Improving a minibinder against an Escherichia Ig-like domain

The target is an Ig-like domain-containing protein from Escherichia.

Target sequence: VAAMQGELLADRTQALADGQEAVSYTLTLKTTDGKPLSGKNVTFTTTAGQLSQTQGTTDQNGQLTVQLTSTRAGQAVVNASVDGTTLSAAPVTFENRLDSAIVVNKTSAVADGQDSIILT

Starting minibinder: SPPIEAEFTMDKDGNLKDVKAKNATVTLRRDDDDPNIWVVVLRDLDGKIYIPRFRFDGKDFTILQ

Backbone model:
Amino acid sequence: VAAMQGELLADRTQALADGQEAVSYTLTLKTTDGKPLSGKNVTFTTTAGQLSQTQGTTDQNGQLTVQLTSTRAGQAVVNASVDGTTLSAAPVTFENRLDSAIVVNKTSAVADGQDSIILT
Amino acid sequence: SPPIEAEFTMDKDGNLKDVKAKNATVTLRRDDDDPNIWVVVLRDLDGKIYIPRFRFDGKDFTILQ
Repeated sequence: VAAMQGELLADRTQALADGQEAVSYTLTLKTTDGKPLSGKNVTFTTTAGQLSQTQGTTDQNGQLTVQLTSTRAGQAVVNASVDGTTLSAAPVTFENRLDSAIVVNKTSAVADGQDSIILT
Repeated sequence: SPPIEAEFTMDKDGNLKDVKAKNATVTLRRDDDDPNIWVVVLRDLDGKIYIPRFRFDGKDFTILQ
């Protein structure tokens, strides 16, 4: 009876905190002698951001992929739990990339459908 | 490239619907955690990205640092 081994890898270390650019995480589960573990129920959690799904089942190659987005800058850590074991991915960073200065005419306005903030 | 301009107006219910932009495309999204925060993605004609954020407090809206 072979013990289980697994790996949870992100496809990038950084993404924009725009709620759209995704980090793809691939879980790979194998026996210690290298055979894929298909049909395993996996639960994903994250410290930040939104996951495309929080539960899934490994495929015939012992793999399952989920995506993470965030609207906030900062680090996120995704974990996968399988059969009472937790696998952690390396942290990824979501960034607010402002490539040039922006100027606003004011920093606050009334939410009345008429008042506005103008950015240039 | 030409400078971007965007005008942000929020209704009384805290909806940021009428963004008027020049020289940029606009995508609007709510913050993952706080529904009173709007995340705006502006892409200028050169492909540069600006992500201003606005918070509604029930009466006013404020651009976040």

All structures and binding changes here are computed predictions, not laboratory measurements.

The first variant changes the binder at D31E and F61K. D31, in a loop, hydrogen bonds to target T71 and forms a salt bridge with R72. F61, in strand 7, pairs its backbone with target A109 and rests against A109, V110, A111 and I117. The pair is predicted to destabilize the complex greatly, and no reliable binding arrangement emerges. A charged lysine probably suits that hydrophobic patch poorly, though the longer acid at 31 may also contribute. The starting design remains the current lead.

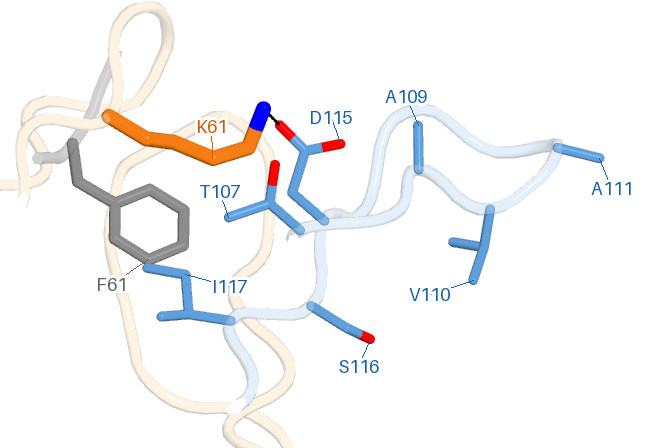
F61K, with the old side chain in gray, the new one in orange, and target residues including A109, V110, A111 and I117 in blue. The close-ups each come from a single predicted structure, whose polar contacts are dashed; the text follows the consensus of the predictions, so the two can differ.

Y50Q alters binder strand 5, where the tyrosine hydrogen bonds to target S100 and leans on I102. Predicted stability is essentially unchanged, so the lead stands. Glutamine keeps the bond to S100 and touches L98 instead of I102, which suggests the ring is dispensable.

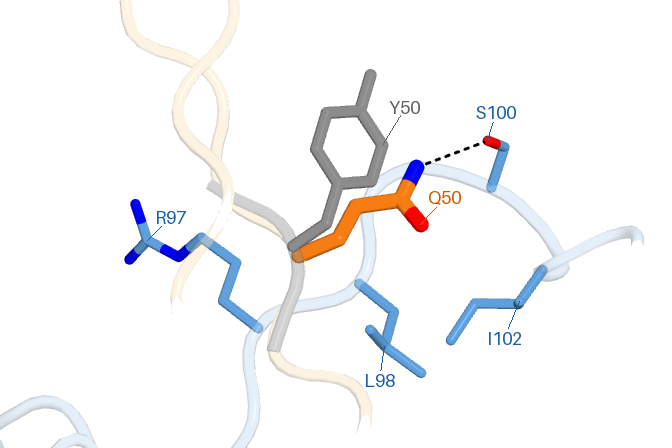
Y50Q beside target R97, L98, S100 and I102.

Next come M10A, R43L and K59L. The binder's loop residue M10 touches target A111 and makes backbone hydrogen bonds with D112 and G113. K59, also in a loop, bonds to A111 backbone to backbone, while R43 in strand 4 has no lasting contact. The changes are predicted to leave the complex about as stable as before and are not kept. The contacts at 10 and 59 survive, probably because main-chain bonds ask little of the side chain.

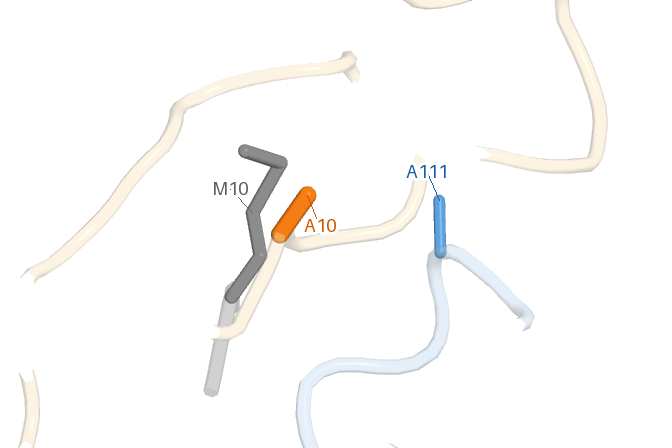
M10A next to target A111.

Another variant combines E7K, K48E and F61L. E7, in binder strand 1, hydrogen bonds to target S116 and touches I118. K48 in strand 5 lies against target D99, and F61 covers the hydrophobic patch. A large destabilization is predicted, with no dependable placement of the binder, and the lead stays. Each change is a plausible cause: lysine may lose the S116 bond, glutamate may repel D99, and leucine offers less surface than phenylalanine.

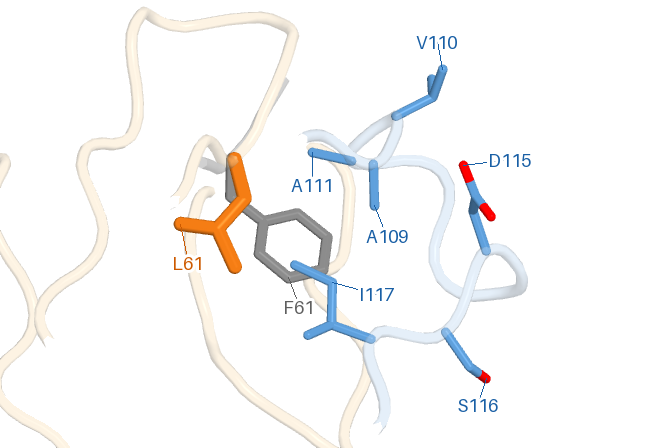
F61L among target A109, V110, A111 and I117.

I49T is now paired with Y50Q in binder strand 5. I49 touches target L16, and Y50 meets S100 and I102. Together they are predicted to stabilize the complex, and this variant becomes the current lead. T49 still touches L16, while binder Q50 lies against target L98, D99 and I102 and bonds to the D99 backbone. Nearby, binder I51 gains a backbone bond with target R97, and P52 reaches L98. Since Y50Q alone was neutral, I49T matters, at least alongside glutamine. The smaller side chains may let this segment settle against the target loop.

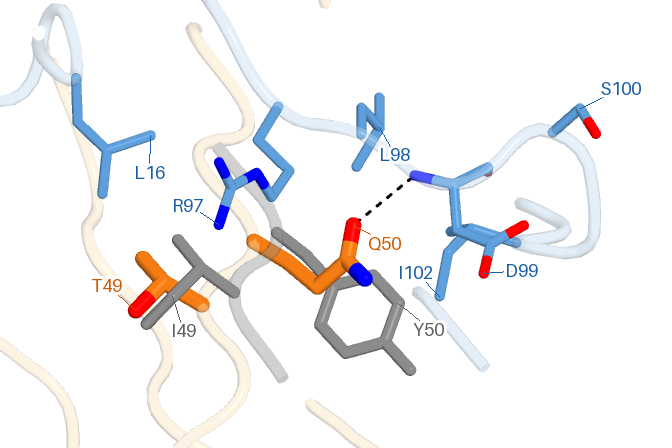
I49T and Y50Q with target L16, R97, L98, D99 and I102.

Q50K, K59I and F61I are made on that lead. Binder Q50 holds the target loop around D99, K59 bonds to the A111 backbone, and F61 spans A109 through A111 and I117. The complex is predicted to be much less stable, and the changes are dropped. I59 and I61 preserve their backbone bonds, but I61 rests only on A109. K50 loses the bond to D99, and the neighboring contacts with target R97 and L98 disappear. Poorer packing at either site could account for the loss.

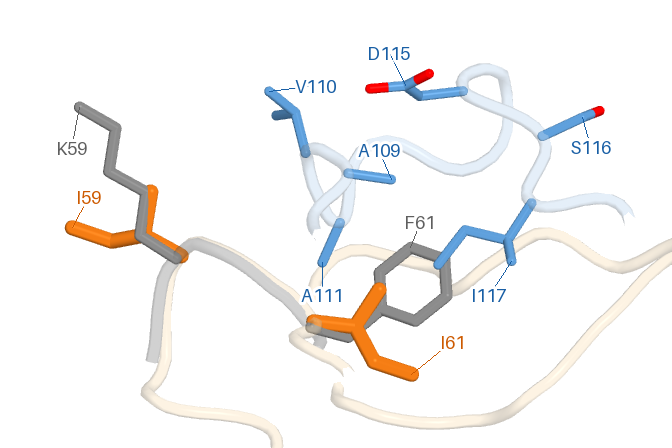
F61I and K59I near target A109, V110, A111 and I117.

Consider E5I with K48R. E5, in binder strand 1, lies against target I118 and T120, and K48 forms a salt bridge with D99 in the current lead. These changes are predicted to destabilize the complex and are set aside. I5 touches only T120, R48 has no persistent partner, and binder L42 loses target L119. The missing salt bridge may contribute, since keeping a charge does not guarantee keeping its geometry.

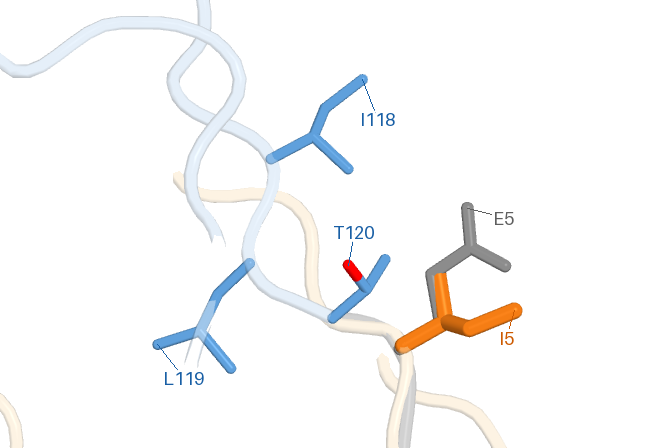
E5I alongside target I118, L119 and T120.

The following variant carries K12R, R30D and T62L. The binder's loop residue K12 bonds to target A111 through the backbone, R30 in strand 3 grazes T71, and T62 in strand 7 hydrogen bonds to S108. The prediction shows no appreciable change in stability, and the lead is retained. R12 now rests on D112, L62 rests on S108, and D30 remains peripheral. New packing may offset the lost hydrogen bonds.

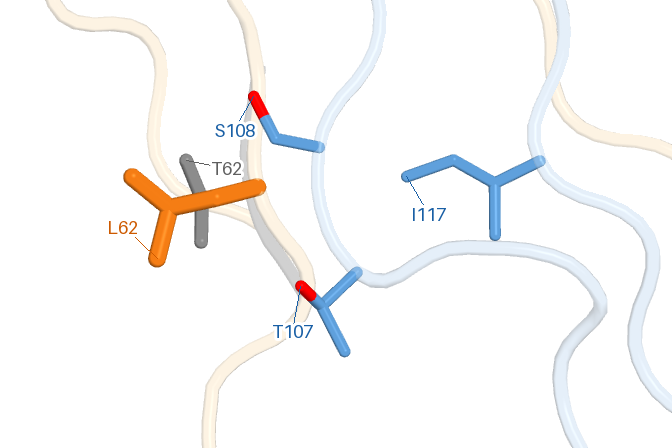
T62L with target T107, S108 and I117.

D60S is a single change in binder strand 7, where the aspartate only brushes target S108 through A111. It is predicted to stabilize the complex and joins the current lead. Serine likewise just skims A109 through A111, so contacts do not explain the gain. Removing a charge beside F61 might help the strand sit against this largely nonpolar stretch.

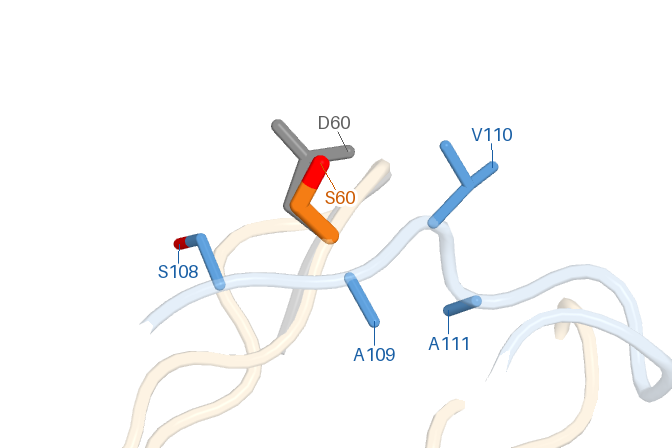
D60S near target S108, A109, V110 and A111.

Q50Y and S60T follow. Binder Q50 bonds to the target D99 backbone and touches I102, while S60 sits at the edge of the interface. Destabilization is predicted, so the lead keeps glutamine and serine. Y50 touches only I102, and binder I51 and P52 lose their hold on target R97 and L98. T60 makes the same faint contacts as serine. This points toward tyrosine disturbing the loop fit, although the changes are not separated.

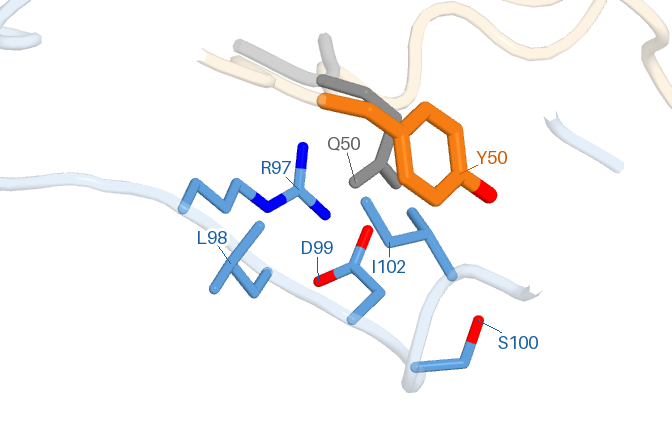
Q50Y against target R97, L98, D99 and I102.

Now take M10L with R29Q. Binder M10 touches target A111 and bonds to the D112 and G113 backbone, while R29 in strand 3 hydrogen bonds to the G19 backbone. The pair is predicted to destabilize the complex, leaving the lead in place. L10 keeps methionine's contacts. Q29 touches G19 and T71 but lacks the hydrogen bond, a possible cost of its shorter reach.

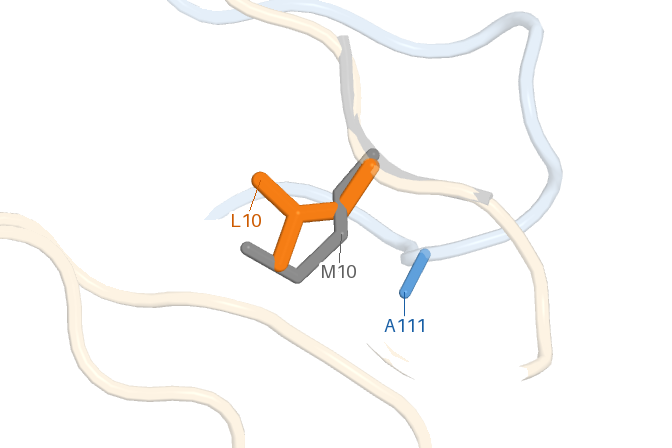
M10L beside target A111.

Q50F and F61L replace the binder glutamine that bonds to target D99 and the ring that covers A109 through A111 and I117. Predicted stability falls sharply, no trustworthy bound structure is found, and neither change is kept. Phenylalanine at 50 cannot make a side-chain hydrogen bond, and leucine at 61 probably underfills the patch. Either could be responsible.

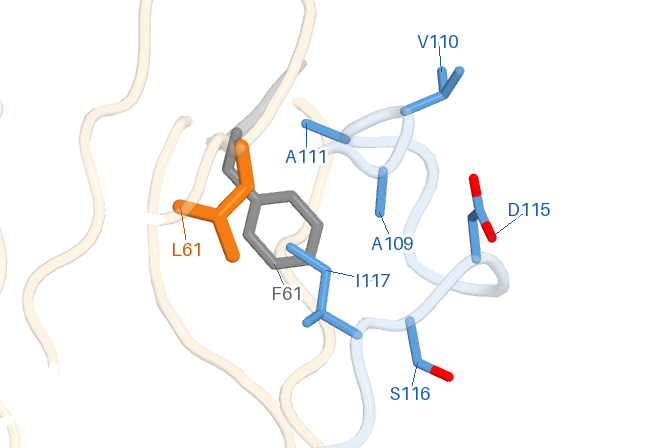
F61L facing target A109, V110, A111 and I117.

A6F, Q50M and I63Y touch separate binder strands. A6 in strand 1 pairs its backbone with target L119, Q50 bonds to D99, and I63 in strand 7 pairs with T107. This combination is predicted to destabilize the complex severely and is discarded. Y63 keeps its backbone bond and reaches I102 and V104, while M50 trades its hydrogen bond for packing on R97 and L119. Most strikingly, strand 1 slips in register: binder F6 pairs with target I117, displacing F8, and I4 takes over L119. The bulky ring at 6 may force this shift.

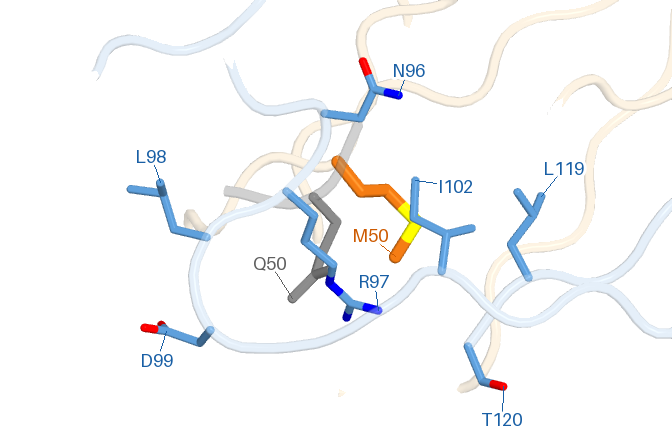
Q50M near target R97, D99, I102 and L119.

E5V comes with D31W. Binder E5 touches target T120, and D31 engages T71 and R72 through a hydrogen bond and a salt bridge. The complex is predicted to be strongly destabilized, with the binder's position left uncertain, so the lead holds. Tryptophan cannot form the salt bridge and may crowd the loop, though valine at 5 could share the blame.

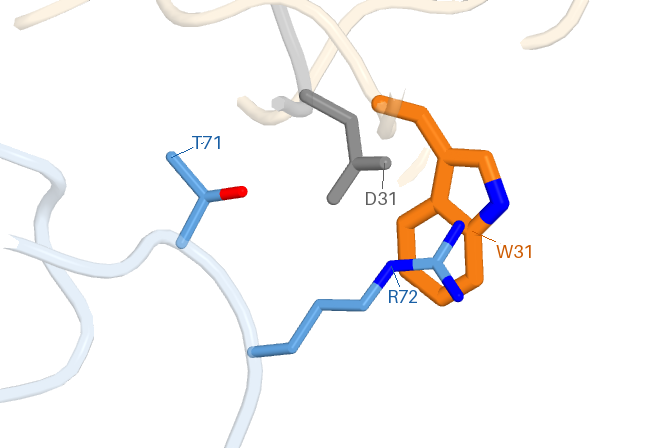
D31W, laid onto the earlier design's pose, beside target T71 and R72.

M10L and R29Q return, this time with L28Y. Binder M10 meets target A111 through G113, R29 bonds to G19, and L28 in strand 3 has no regular target contact. The trio is predicted to stabilize the complex and becomes the current lead. L10 keeps its backbone bonds, Q29 rests on T71, and binder T27 gains a hydrogen bond to target Q20. Because the other two changes were unfavorable together, L28Y makes the difference in this background. Y28 itself makes no lasting contact, so it may act indirectly by repositioning its strand.

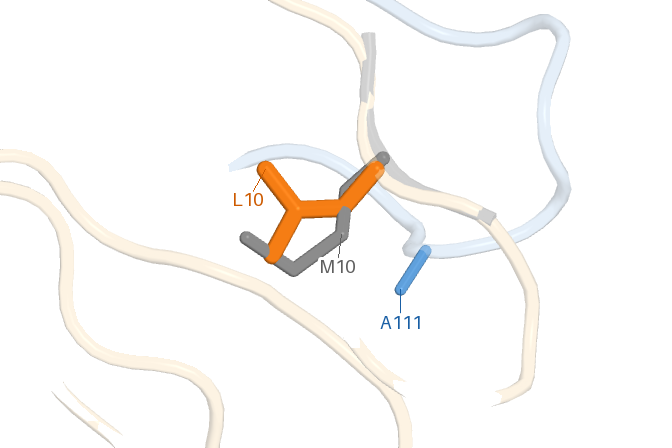
M10L and the neighboring target A111.

D32E and F54Y are each chemically conservative. The binder's loop residue D32 hydrogen bonds to target T71 and touches target Q50, while F54 in strand 6 rests on I117. A large destabilization is predicted, and the lead is unchanged. E32 extends its bonding to target G49 and S70, and Y54 still touches I117, but binder Q50, I51 and P52 lose packing against target R97 and L98. The longer acid may shift the binder, or the added hydroxyl may suit a hydrophobic site poorly.

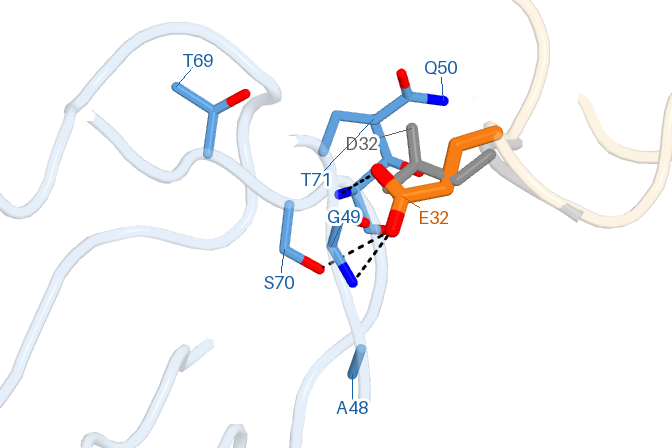
D32E among target G49, Q50, S70 and T71.

The best design overall carries M10L, L28Y, R29Q, I49T, Y50Q and D60S. It is predicted to form a much more stable complex than the starting design, with a confidently modelled interface.

Final sequence: SPPIEAEFTLDKDGNLKDVKAKNATVTYQRDDDDPNIWVVVLRDLDGKTQIPRFRFDGKSFTILQ

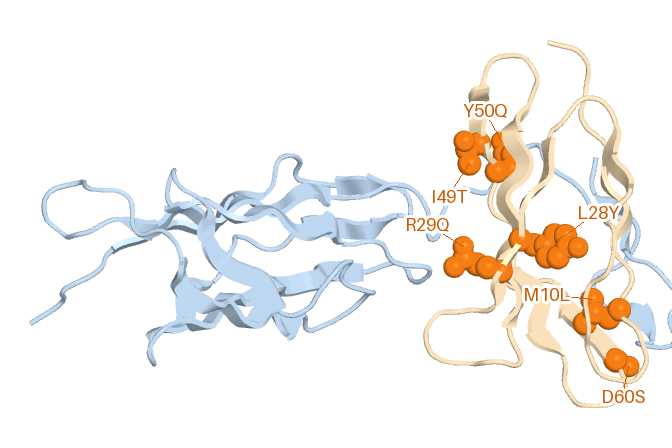
The final complex, with the target in pale blue, the binder in pale orange, and side chains that differ from the start as orange spheres.

The predictions favor a binder that preserves backbone pairing with this target: binder A6 and F8 with target L119 and I117, and binder F61 and I63 with target A109 and T107. They favor phenylalanine at 61 over the hydrophobic patch, with F54 also against target I117, and short acids at 31 and 32 facing target T71 and R72. At the target loop from R97 to D99, they favor binder K48 for the salt bridge and T49 with Q50 for a close fit. Serine at 60 and tyrosine at 28, the latter alongside L10 and Q29, help without an obvious direct contact, while positions 10 and 59 work mainly through their backbones.

The changes to avoid are replacing the ring at 61, enlarging the acids at 31 and 32, adding bulk at 6, and giving up glutamine at 50 once T49 is present. Each was tested only alongside other changes, so these cautions are inferences from the predictions.